# Editing a minibinder against a bacterial cyclophilin-like protein

The target, a bacterial cyclophilin-like domain-containing protein: MKLKMTIGQDEYIATLIDSKAVEGFITQLPLKLTLQDYAGAEKISDLPARLSAEGSPPGTAASIGDLAYYAPWGNLAIFYKSSGYASGLIKLGSIEYNAKKLASYNKPIEALLEIVNE

The starting binder, 93 residues long: QSPAQRALLAEIAVILELIRRVDELGGDKERYLRSEAARSLLERMRDLIERFNALFGPDVEEVEMPDGRLYAYARILADLRRFERQLEEALRQ

In silico complex, binder last:
């Protein structure tokens, strides 16, 4: 299952994992989200509805390109730098290429997220 | 990490757990955020953030929390500030 994220002229493709959290995430798509920087390592936006943590580890560290859900605030998180362990951080997938380019957006920006059609 | 740093991280761990619990309150979240306990917490949060910045240098990337795991310093700080803003916003209403 693949996700396309469009920001202006930039397109990012992520591969989603197989989980209860991802099942819930997909039902909310397509989404227009306003992404803003968080902690100098990730872009975040609140999701319209919470995702299930069932079957997910209680937390995880993050690698560059990781697409995750942060349960304490119900937000999507997209990493452009690696980050240490966080309780309640649930991996949803990973961006295939160019995740570091996310650091170049210095203001809140609009992103369109949608499932890739065959 | 010094004993003072570890003691502060233990206080921070309690706050991080509280953040998770407050979010899980659902409809009762707003009632809690307007409570006297939450008002008192805001002043403690400001002191906690100041001490966190003071006891850890600007180049610290990770801290070892009481659960033995390495957490990103910047993300902990961001979480603390986000909760502080949430408490402040609730008090304005």
């Amino acid at each position: 299952m693949k996700l396309k994220m469009t920001i202006g002229q930039d397109e990012y493709i992520a591969t989603l994992i197989d989980s209860k959290a991802v099942e819930g995430f997909i039902t909310q798509l397509p989404l227009k989200l306003t992404l803003q920087d968080y902690a100098g390592a990730e872009k975040i936006s609140d999701l319209p509805a919470r995702l299930s943590a069932e079957g997910s580890p209680p937390g995880t560290a993050a690698s560059i390109g990781d697409l995750a859900y942060y349960a304490p605030w119900g937000n999507l998180a997209i990493f452009y730098k690696s980050s240490g362990y966080a309780s309640g951080l649930i991996k949803l997938g990973s961006i295939e290429y160019n995740a570091k380019k996310l650091a170049s957006y210095n203001k809140p920006i609009e992103a369109l997220l949608e499932i890739v059609n065959e | 990490q010094s004993p003072a740093q570890r003691a502060l991280l233990a206080e921070i761990a309690v706050i991080l757990e509280l953040i998770r619990r407050v979010d899980e309150l659902g409809g009762d979240k707003e009632r809690y955020l307007r409570s006297e306990a939450a008002r008192s917490l805001l002043e403690r949060m400001r002191d906690l953030i100041e001490r966190f910045n003071a006891l850890f240098g600007p180049d610290v990337e990770e801290v070892e929390m009481p659960d033995g795991r390495l957490y990103a310093y910047a993300r902990i700080l961001a979480d603390l500030r986000r909760f502080e803003r949430q408490l402040e916003e609730a008090l304005r209403q």

The site centered on the target's aromatic residues Y38, Y70 and W73, with its acidic E42 and D46 nearby. The binder's fourth helix lay across this patch, presenting R75, A78, D79 and R82. Its first helix reached target R50, P72 and W73, while its second strand ran beside the target loop carrying Y85 and A86.

All structures and outcomes here were computed, and none was confirmed by experiment. Each round edited the best binder so far, called the parent, and was judged against it.

Round 1. The edits were D to N at position 23, E to V at 62 and A to V at 78. D23 had formed a salt bridge with target R50, E62 had grazed target G84, and A78 had rested against target Y38 and A39. Predicted affinity decreased sharply, and no reliable binding arrangement emerged. Branched valine may have crowded the space at 78, though its effect was not isolated.

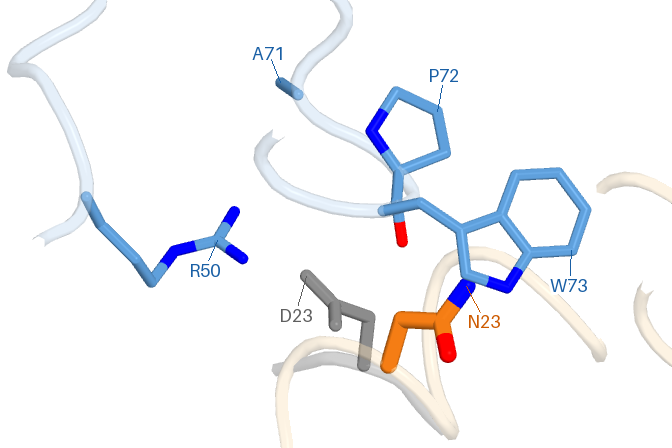
D to N at position 23, overlaid on the parent's pose near target R50, P72 and W73, with the old side chain gray, the new one orange and target residues blue. The close-ups each come from a single predicted structure, whose polar contacts are dashed; the text follows the consensus of the predictions, so the two can differ.

Round 2. This round changed D to G at position 23, R to E at 69 and A to S at 72. D23 had contacted target R50 and P72; on the second strand, R69 had leaned on target Y85 and A72 had brushed the same loop. The calculation favored the combination, which became the parent. G23 hydrogen-bonded to target R50 through its backbone, the edited strand residues kept their contacts, and binder F83 and Q86 gained packing on target W73, although R75 and D79 each lost some packing. Removing the side chain at 23 may have let the helices settle differently, but the three edits share the credit.

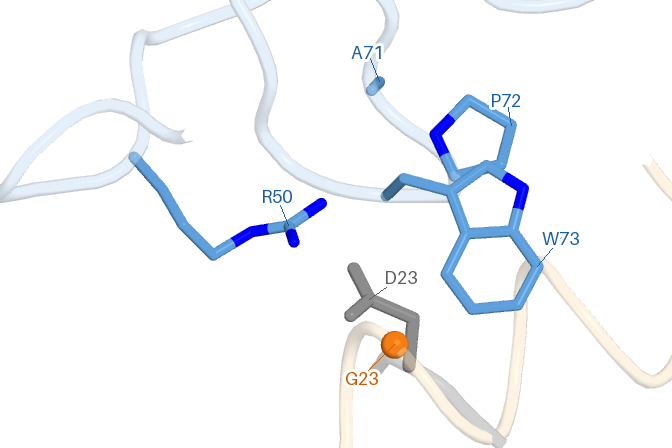
D to G at position 23, with target R50, A71, P72 and W73.

Round 3. Next came I to V at position 19 and D to H at 79. I19 had touched target W73, and D79 had hydrogen-bonded to target Y38, Y70 and W73. The pair was predicted to weaken binding greatly. V19 still reached target W73 and H79 kept the bonds to both tyrosines, but binder R75 lost its packing on target Y70. A bulkier, mostly neutral ring may be a poor substitute for aspartate between the binder's R75 and R82, even when many contacts survive.

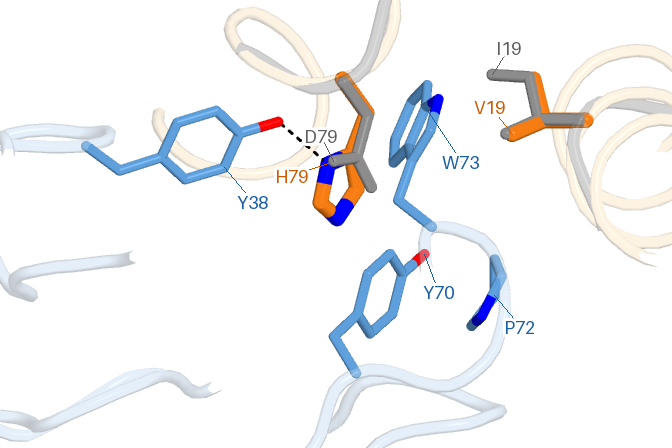
D to H at position 79 and I to V at 19, with target Y38, Y70, P72 and W73.

Round 4. The edits were Y to Q at position 71 and A to R at 78. Y71 had lain against target Y85 and A86, and A78 against target Y38 and A39. The calculation strongly disfavored the variant and could not place it with confidence. Arginine probably needed more room than alanine's close fit offered, and losing the ring at 71 may have added to the cost.

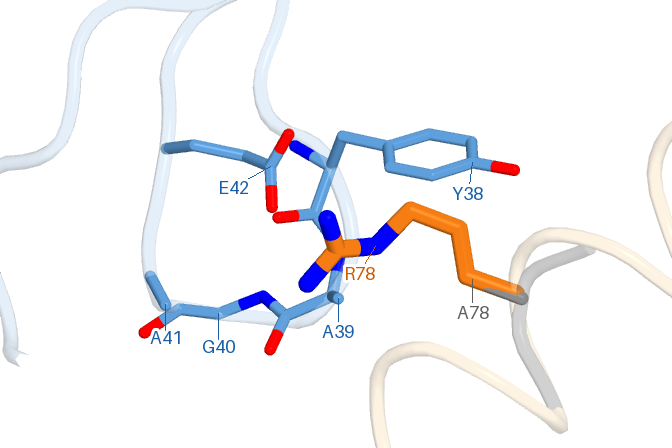
A to R at position 78, overlaid on the parent's pose beside target Y38 through E42.

Round 5. This variant combined I to Q at position 12, R to Q at 51 and A to V at 78. Of the old residues, only A78 had steadily touched the target, at Y38 and A39. Predicted affinity fell steeply, leaving the binder's placement uncertain. Valine at 78 was again a suspect, although a polar residue at 12 could also have disturbed the binder's own fold.

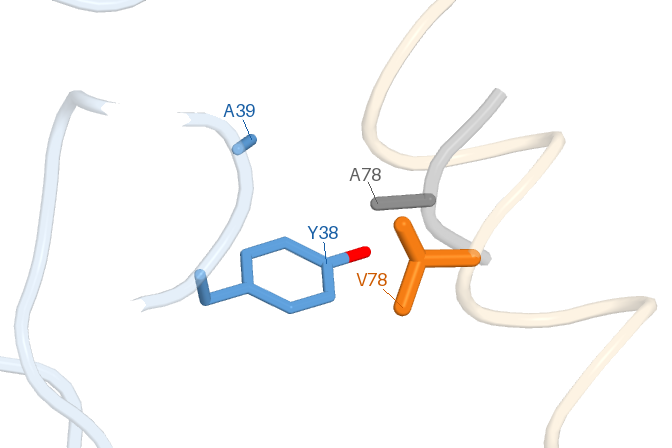
A to V at position 78, with target Y38 and A39.

Round 6. The edits were E to V at position 69, R to Y at 75 and R to V at 82. E69 had touched target Y85, while R75 and R82 had formed salt bridges with target E42 and D46, respectively. These changes were expected to hurt binding badly. The binder shifted, with Y75 hydrogen-bonding to target E42, V82 meeting target P72 and W73, and I19 and G23 losing their target contacts. New contacts from the first strand apparently could not make up for removing both arginines from an acidic site.

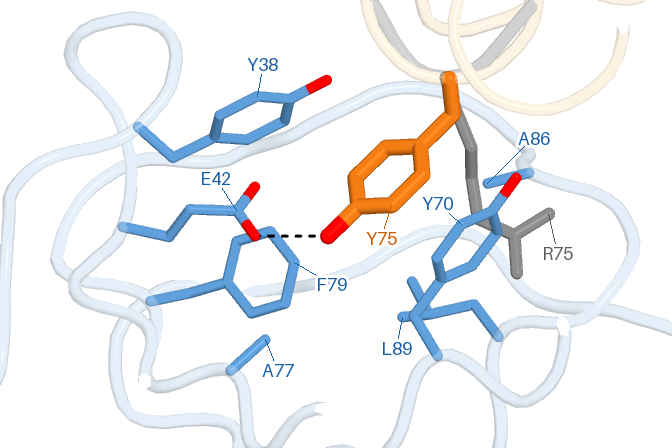
R to Y at position 75, with the parent overlaid on the new pose near target Y38, E42, Y70 and A86.

Round 7. Here the edits were L to R at position 70 and A to G at 78. L70 had made a backbone hydrogen bond with target Y85, and A78 one with target Y38. Predicted affinity was essentially unchanged, and the parent stayed. Both bonds survived, though G78 gave up alanine's packing. Bonds made by the main chain can outlast a side-chain swap, which likely explains the tolerance.

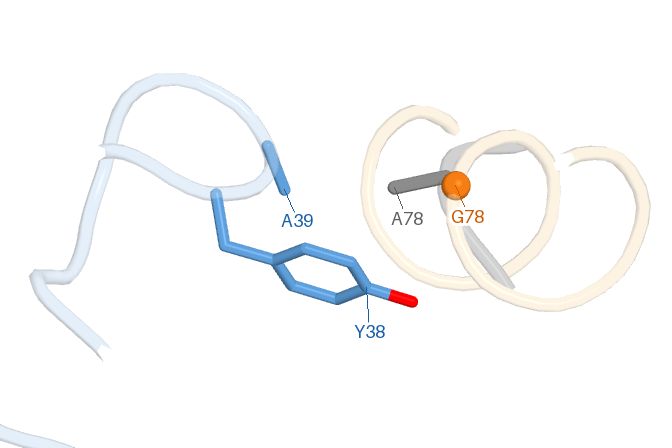
A to G at position 78, with target Y38 and A39.

Round 8. This round paired D to F at position 67 with Y to M at 71. D67, in a loop, had only skimmed target Y85, whereas Y71 had packed against target Y85 and A86. The calculation rated the variant about level with the parent, so it was not kept. F67 found no steady partner, and M71 still touched target Y85. Flexible, nonpolar methionine seemed able to cover for the ring.

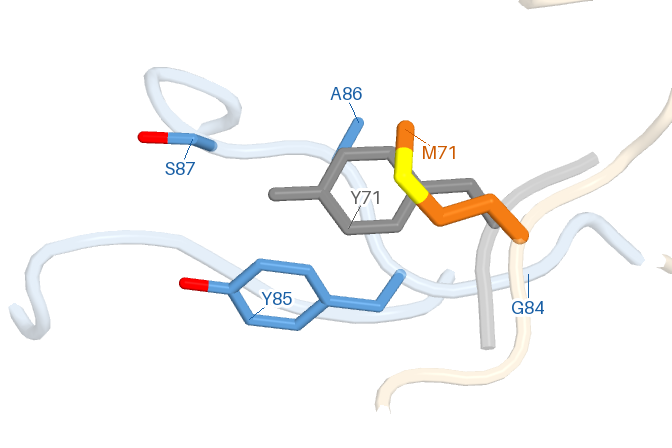
Y to M at position 71, with target G84 through S87.

Round 9. The edits were L to G at position 70, A to L at 78 and D to Y at 79. L70 had paired with the backbone of target Y85, A78 had sat against target Y38, and D79 had bonded to target Y38, Y70 and W73. Binding was predicted to weaken drastically, with no dependable model of the complex. Two large neighbors probably overfilled the center of the interface, and glycine may have loosened the strand.

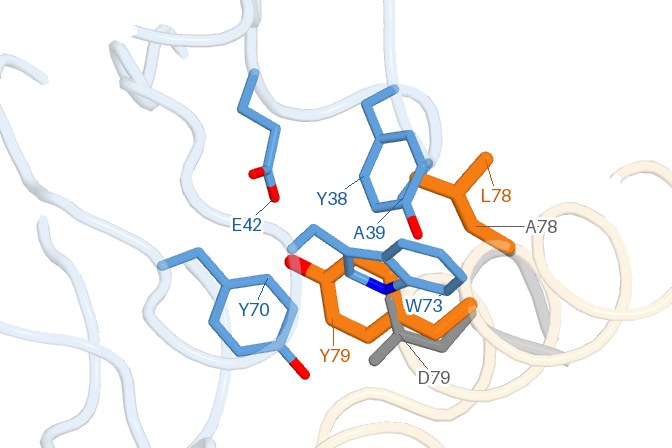
D to Y at position 79 and A to L at 78, overlaid on the parent's pose near target Y38, A39, Y70 and W73.

Round 10. Two strand residues changed, E to L at position 62 and L to D at 70. E62 had lightly touched target G84, and L70 had held the backbone of target Y85. The pair was heavily disfavored by the calculation, and the binder found no clear placement. Arginine had been tolerated at 70, so charge as such seems an unlikely cause. Aspartate is a poor strand former and may have upset the pairing, though the edit at 62 could also have mattered.

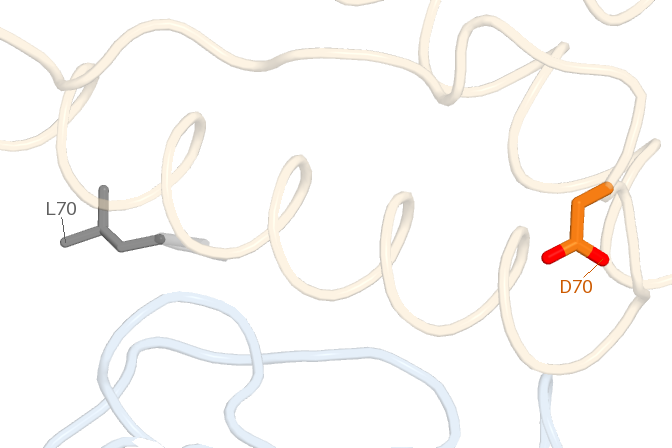
L to D at position 70, overlaid on the parent's pose, with no target residue near enough to draw.

Round 11. The edits were R to L at position 20 and Q to E at 86. R20, on the first helix, had touched target P72, and Q86, on the fourth, had touched target W73. Predicted affinity increased, and this design became the parent. L20 covered both target A71 and P72, and E86 added a hydrogen bond to target W73, which now packed against binder D79 in place of F83. Leucine plausibly suits that small nonpolar patch, and a carboxylate can accept a bond from tryptophan's ring NH. Either edit, or both, could have been responsible.

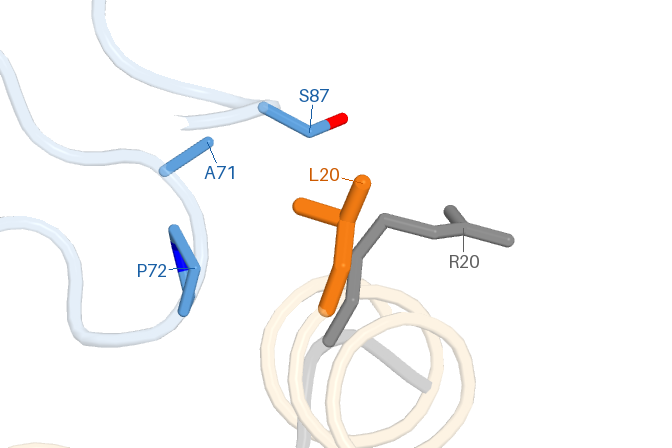
R to L at position 20, with target A71, P72 and S87.

Round 12. Next were L to F at position 20 and R to Q at 75. L20 had covered target A71 and P72; R75 had bridged to target E42 and hydrogen-bonded to target Y70. The edits were expected to hurt binding severely, and the modelled complex was unreliable. Neutral glutamine cannot form the salt bridge, a likely cost, and phenylalanine may also have been too large at 20.

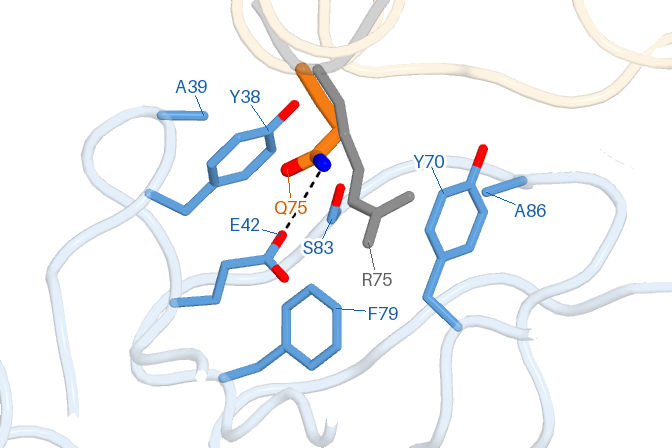
R to Q at position 75, with target Y38, A39, E42 and Y70.

Round 13. This round changed Y to F at position 71 and F to S at 83. Y71 had rested on target Y85 and A86, while F83 had been in only faint contact with target W73. Predicted affinity dropped far below the parent's, with no trustworthy placement. The target contacts do not readily explain so large a loss; perhaps F83 supported the binder's own packing.

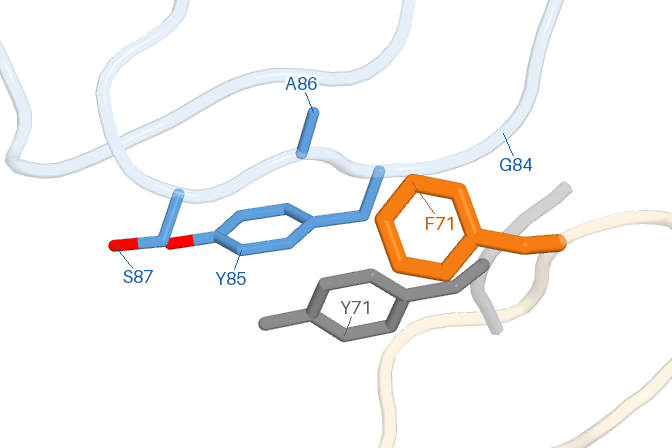
Y to F at position 71, overlaid on the parent's pose beside target G84 through S87.

Round 14. The edits were I to F at position 19 and R to L at 82. I19 had touched target W73. R82 had lain against target Y38 and W73 while forming a salt bridge with target D46 and a hydrogen bond with target N75. The calculation strongly disfavored the result. F19 reached target Y70 as well as W73, but L82 kept only target Y38, and G23 lost its bond to target R50. The extra packing probably could not repay the loss of arginine's polar contacts.

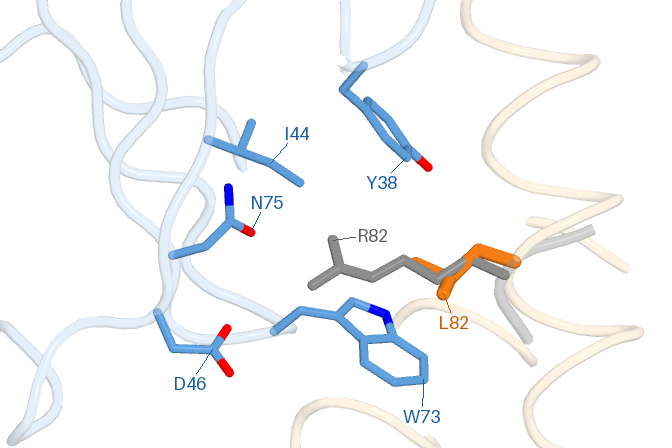
R to L at position 82, with target Y38, I44, D46, W73 and N75.

Round 15. Three acidic residues changed: D to F at position 67, D to F at 79 and E to F at 86. D67 had grazed target Y85, D79 had hydrogen-bonded to target Y38 and Y70, and E86 to target W73. Binding was predicted to be much weaker, and no convincing complex formed. F67 had been tolerated in round 8, which points toward the other two edits. The target's aromatic residues carry polar groups that phenylalanine's side chain cannot hydrogen-bond with as a carboxylate does.

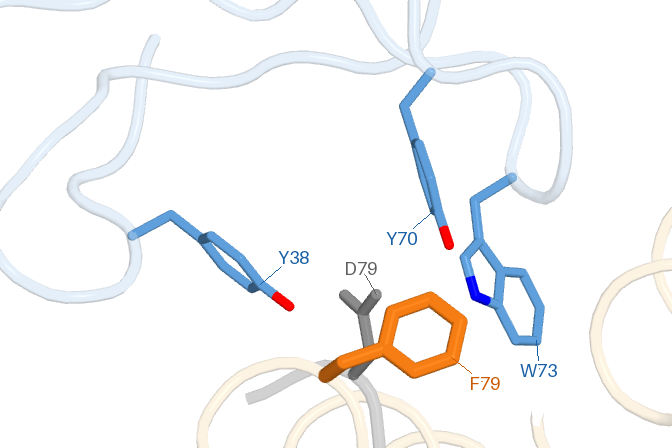
D to F at position 79, with target Y38, Y70 and W73.

Round 16. The edits were L to Q at position 20, K to L at 29 and E to Q at 62. L20 had packed against target A71 and P72, K29 had brushed target P72 and W73, and E62 had skimmed target G84. Predicted affinity decreased. Q20 kept target P72 but lost A71, L29 made no steady contact, and binder R75 lost its hydrogen bond to target Y70. This fits a preference for leucine's nonpolar surface at 20, without isolating it.

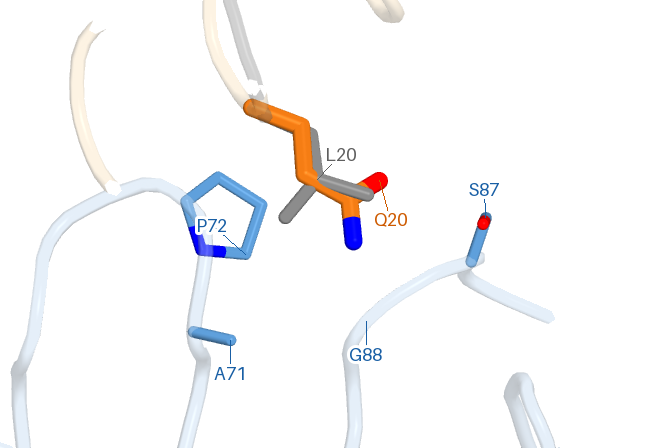
L to Q at position 20, with target A71, P72, S87 and G88.

Round 17. This variant carried R to K at position 82 and F to E at 83. R82 had engaged target Y38, D46, W73 and N75, while F83 had just reached target W73. The pair was expected to hurt binding greatly, and the binder's position was left unresolved. Lysine keeps the charge but lacks arginine's flat, multiply bonding head, which may matter here. As in round 13, however, losing F83 could have been costly in itself.

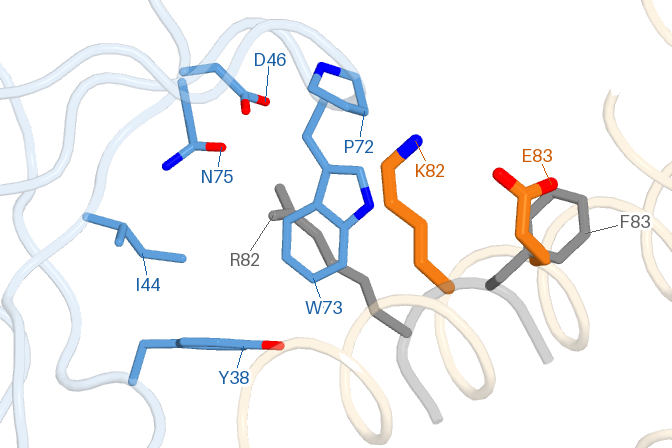
R to K at position 82 and F to E at 83, with target Y38, D46, W73 and N75.

Round 18. The edits were L to A at position 70, Y to F at 71 and D to V at 79. L70 and Y71 had lined the target's Y85 loop, and D79 had bonded to target Y38 and Y70. Predicted affinity decreased sharply, with no well-defined complex. Valine's side chain cannot accept hydrogen bonds, a plausible cause, though the strand edits may have contributed.

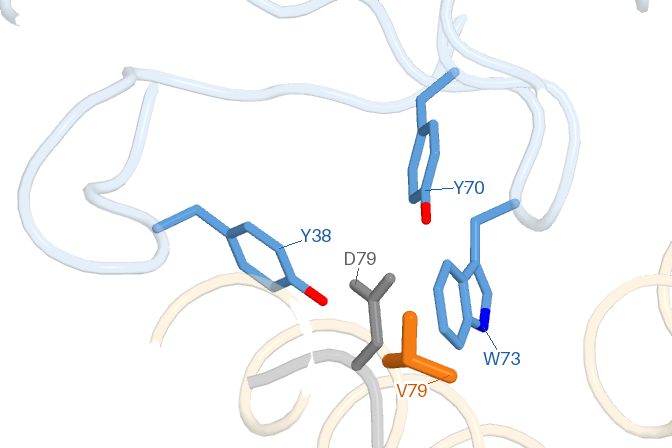
D to V at position 79, overlaid on the parent's pose near target Y38, Y70 and W73.

Round 19. This round combined L to F at position 20, Y to W at 71 and A to F at 78. L20 had touched target A71 and P72, Y71 target Y85 and A86, and A78 target Y38 and A39. The calculation disfavored the variant by a wide margin and gave no reliable placement. All three side chains grew, and crowding seems likeliest at 78, where the helix backbone already met the target.

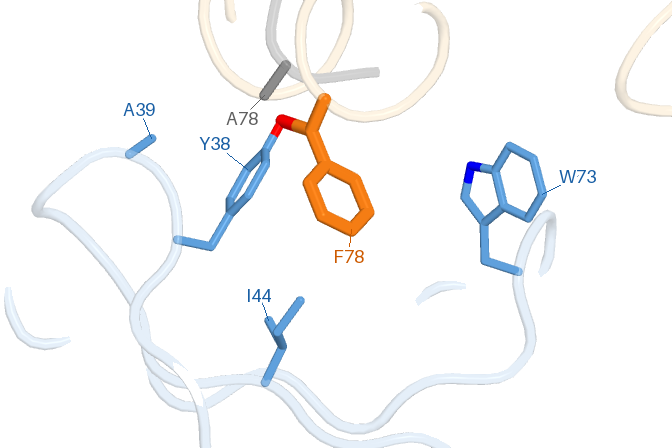
A to F at position 78, with target Y38, A39, I44 and W73.

The best design came from round 11, and its predicted binding was far better than the start's, with a confidently modelled interface. It carried R to L at position 20, D to G at 23, R to E at 69, A to S at 72 and Q to E at 86.

Its sequence: QSPAQRALLAEIAVILELILRVGELGGDKERYLRSEAARSLLERMRDLIERFNALFGPDVEEVEMPDGELYSYARILADLRRFERELEEALRQ

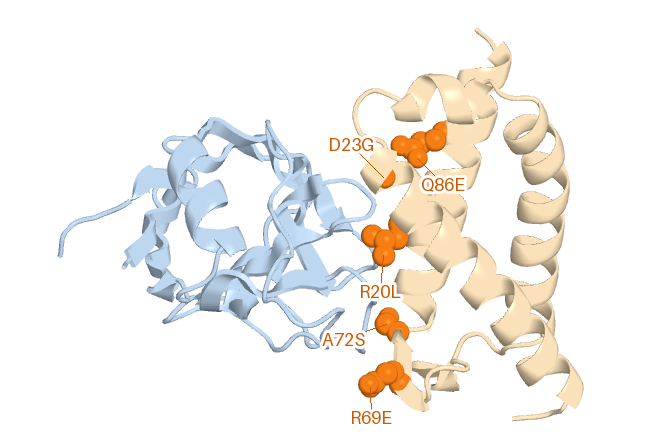
The final complex, with the target pale blue, the binder pale orange and the side chains that differ from the start as orange spheres.

For this target, the predictions favored a binder whose fourth helix brought charged side chains to the aromatic and acidic patch. That meant arginine at 75 for target E42, arginine at 82 for target D46 and N75, and aspartate at 79 for target Y38 and Y70. Position 78 was best kept small, as alanine or glycine.

Around that center, the favored design had isoleucine at 19 and glutamate at 86 against target W73, leucine at 20 over target A71 and P72, and glycine at 23 beside target R50. The second strand held target Y85 by a backbone bond from position 70, where leucine or arginine served, and by packing from 71, where tyrosine or methionine did.

The predictions disfavored variants that enlarged position 78, replaced D79 or either central arginine, put glycine or aspartate at 70, or made position 83 polar. Because edits always came in groups, these preferences are inferences, best supported at 78 and 79, where several different replacements pointed the same way.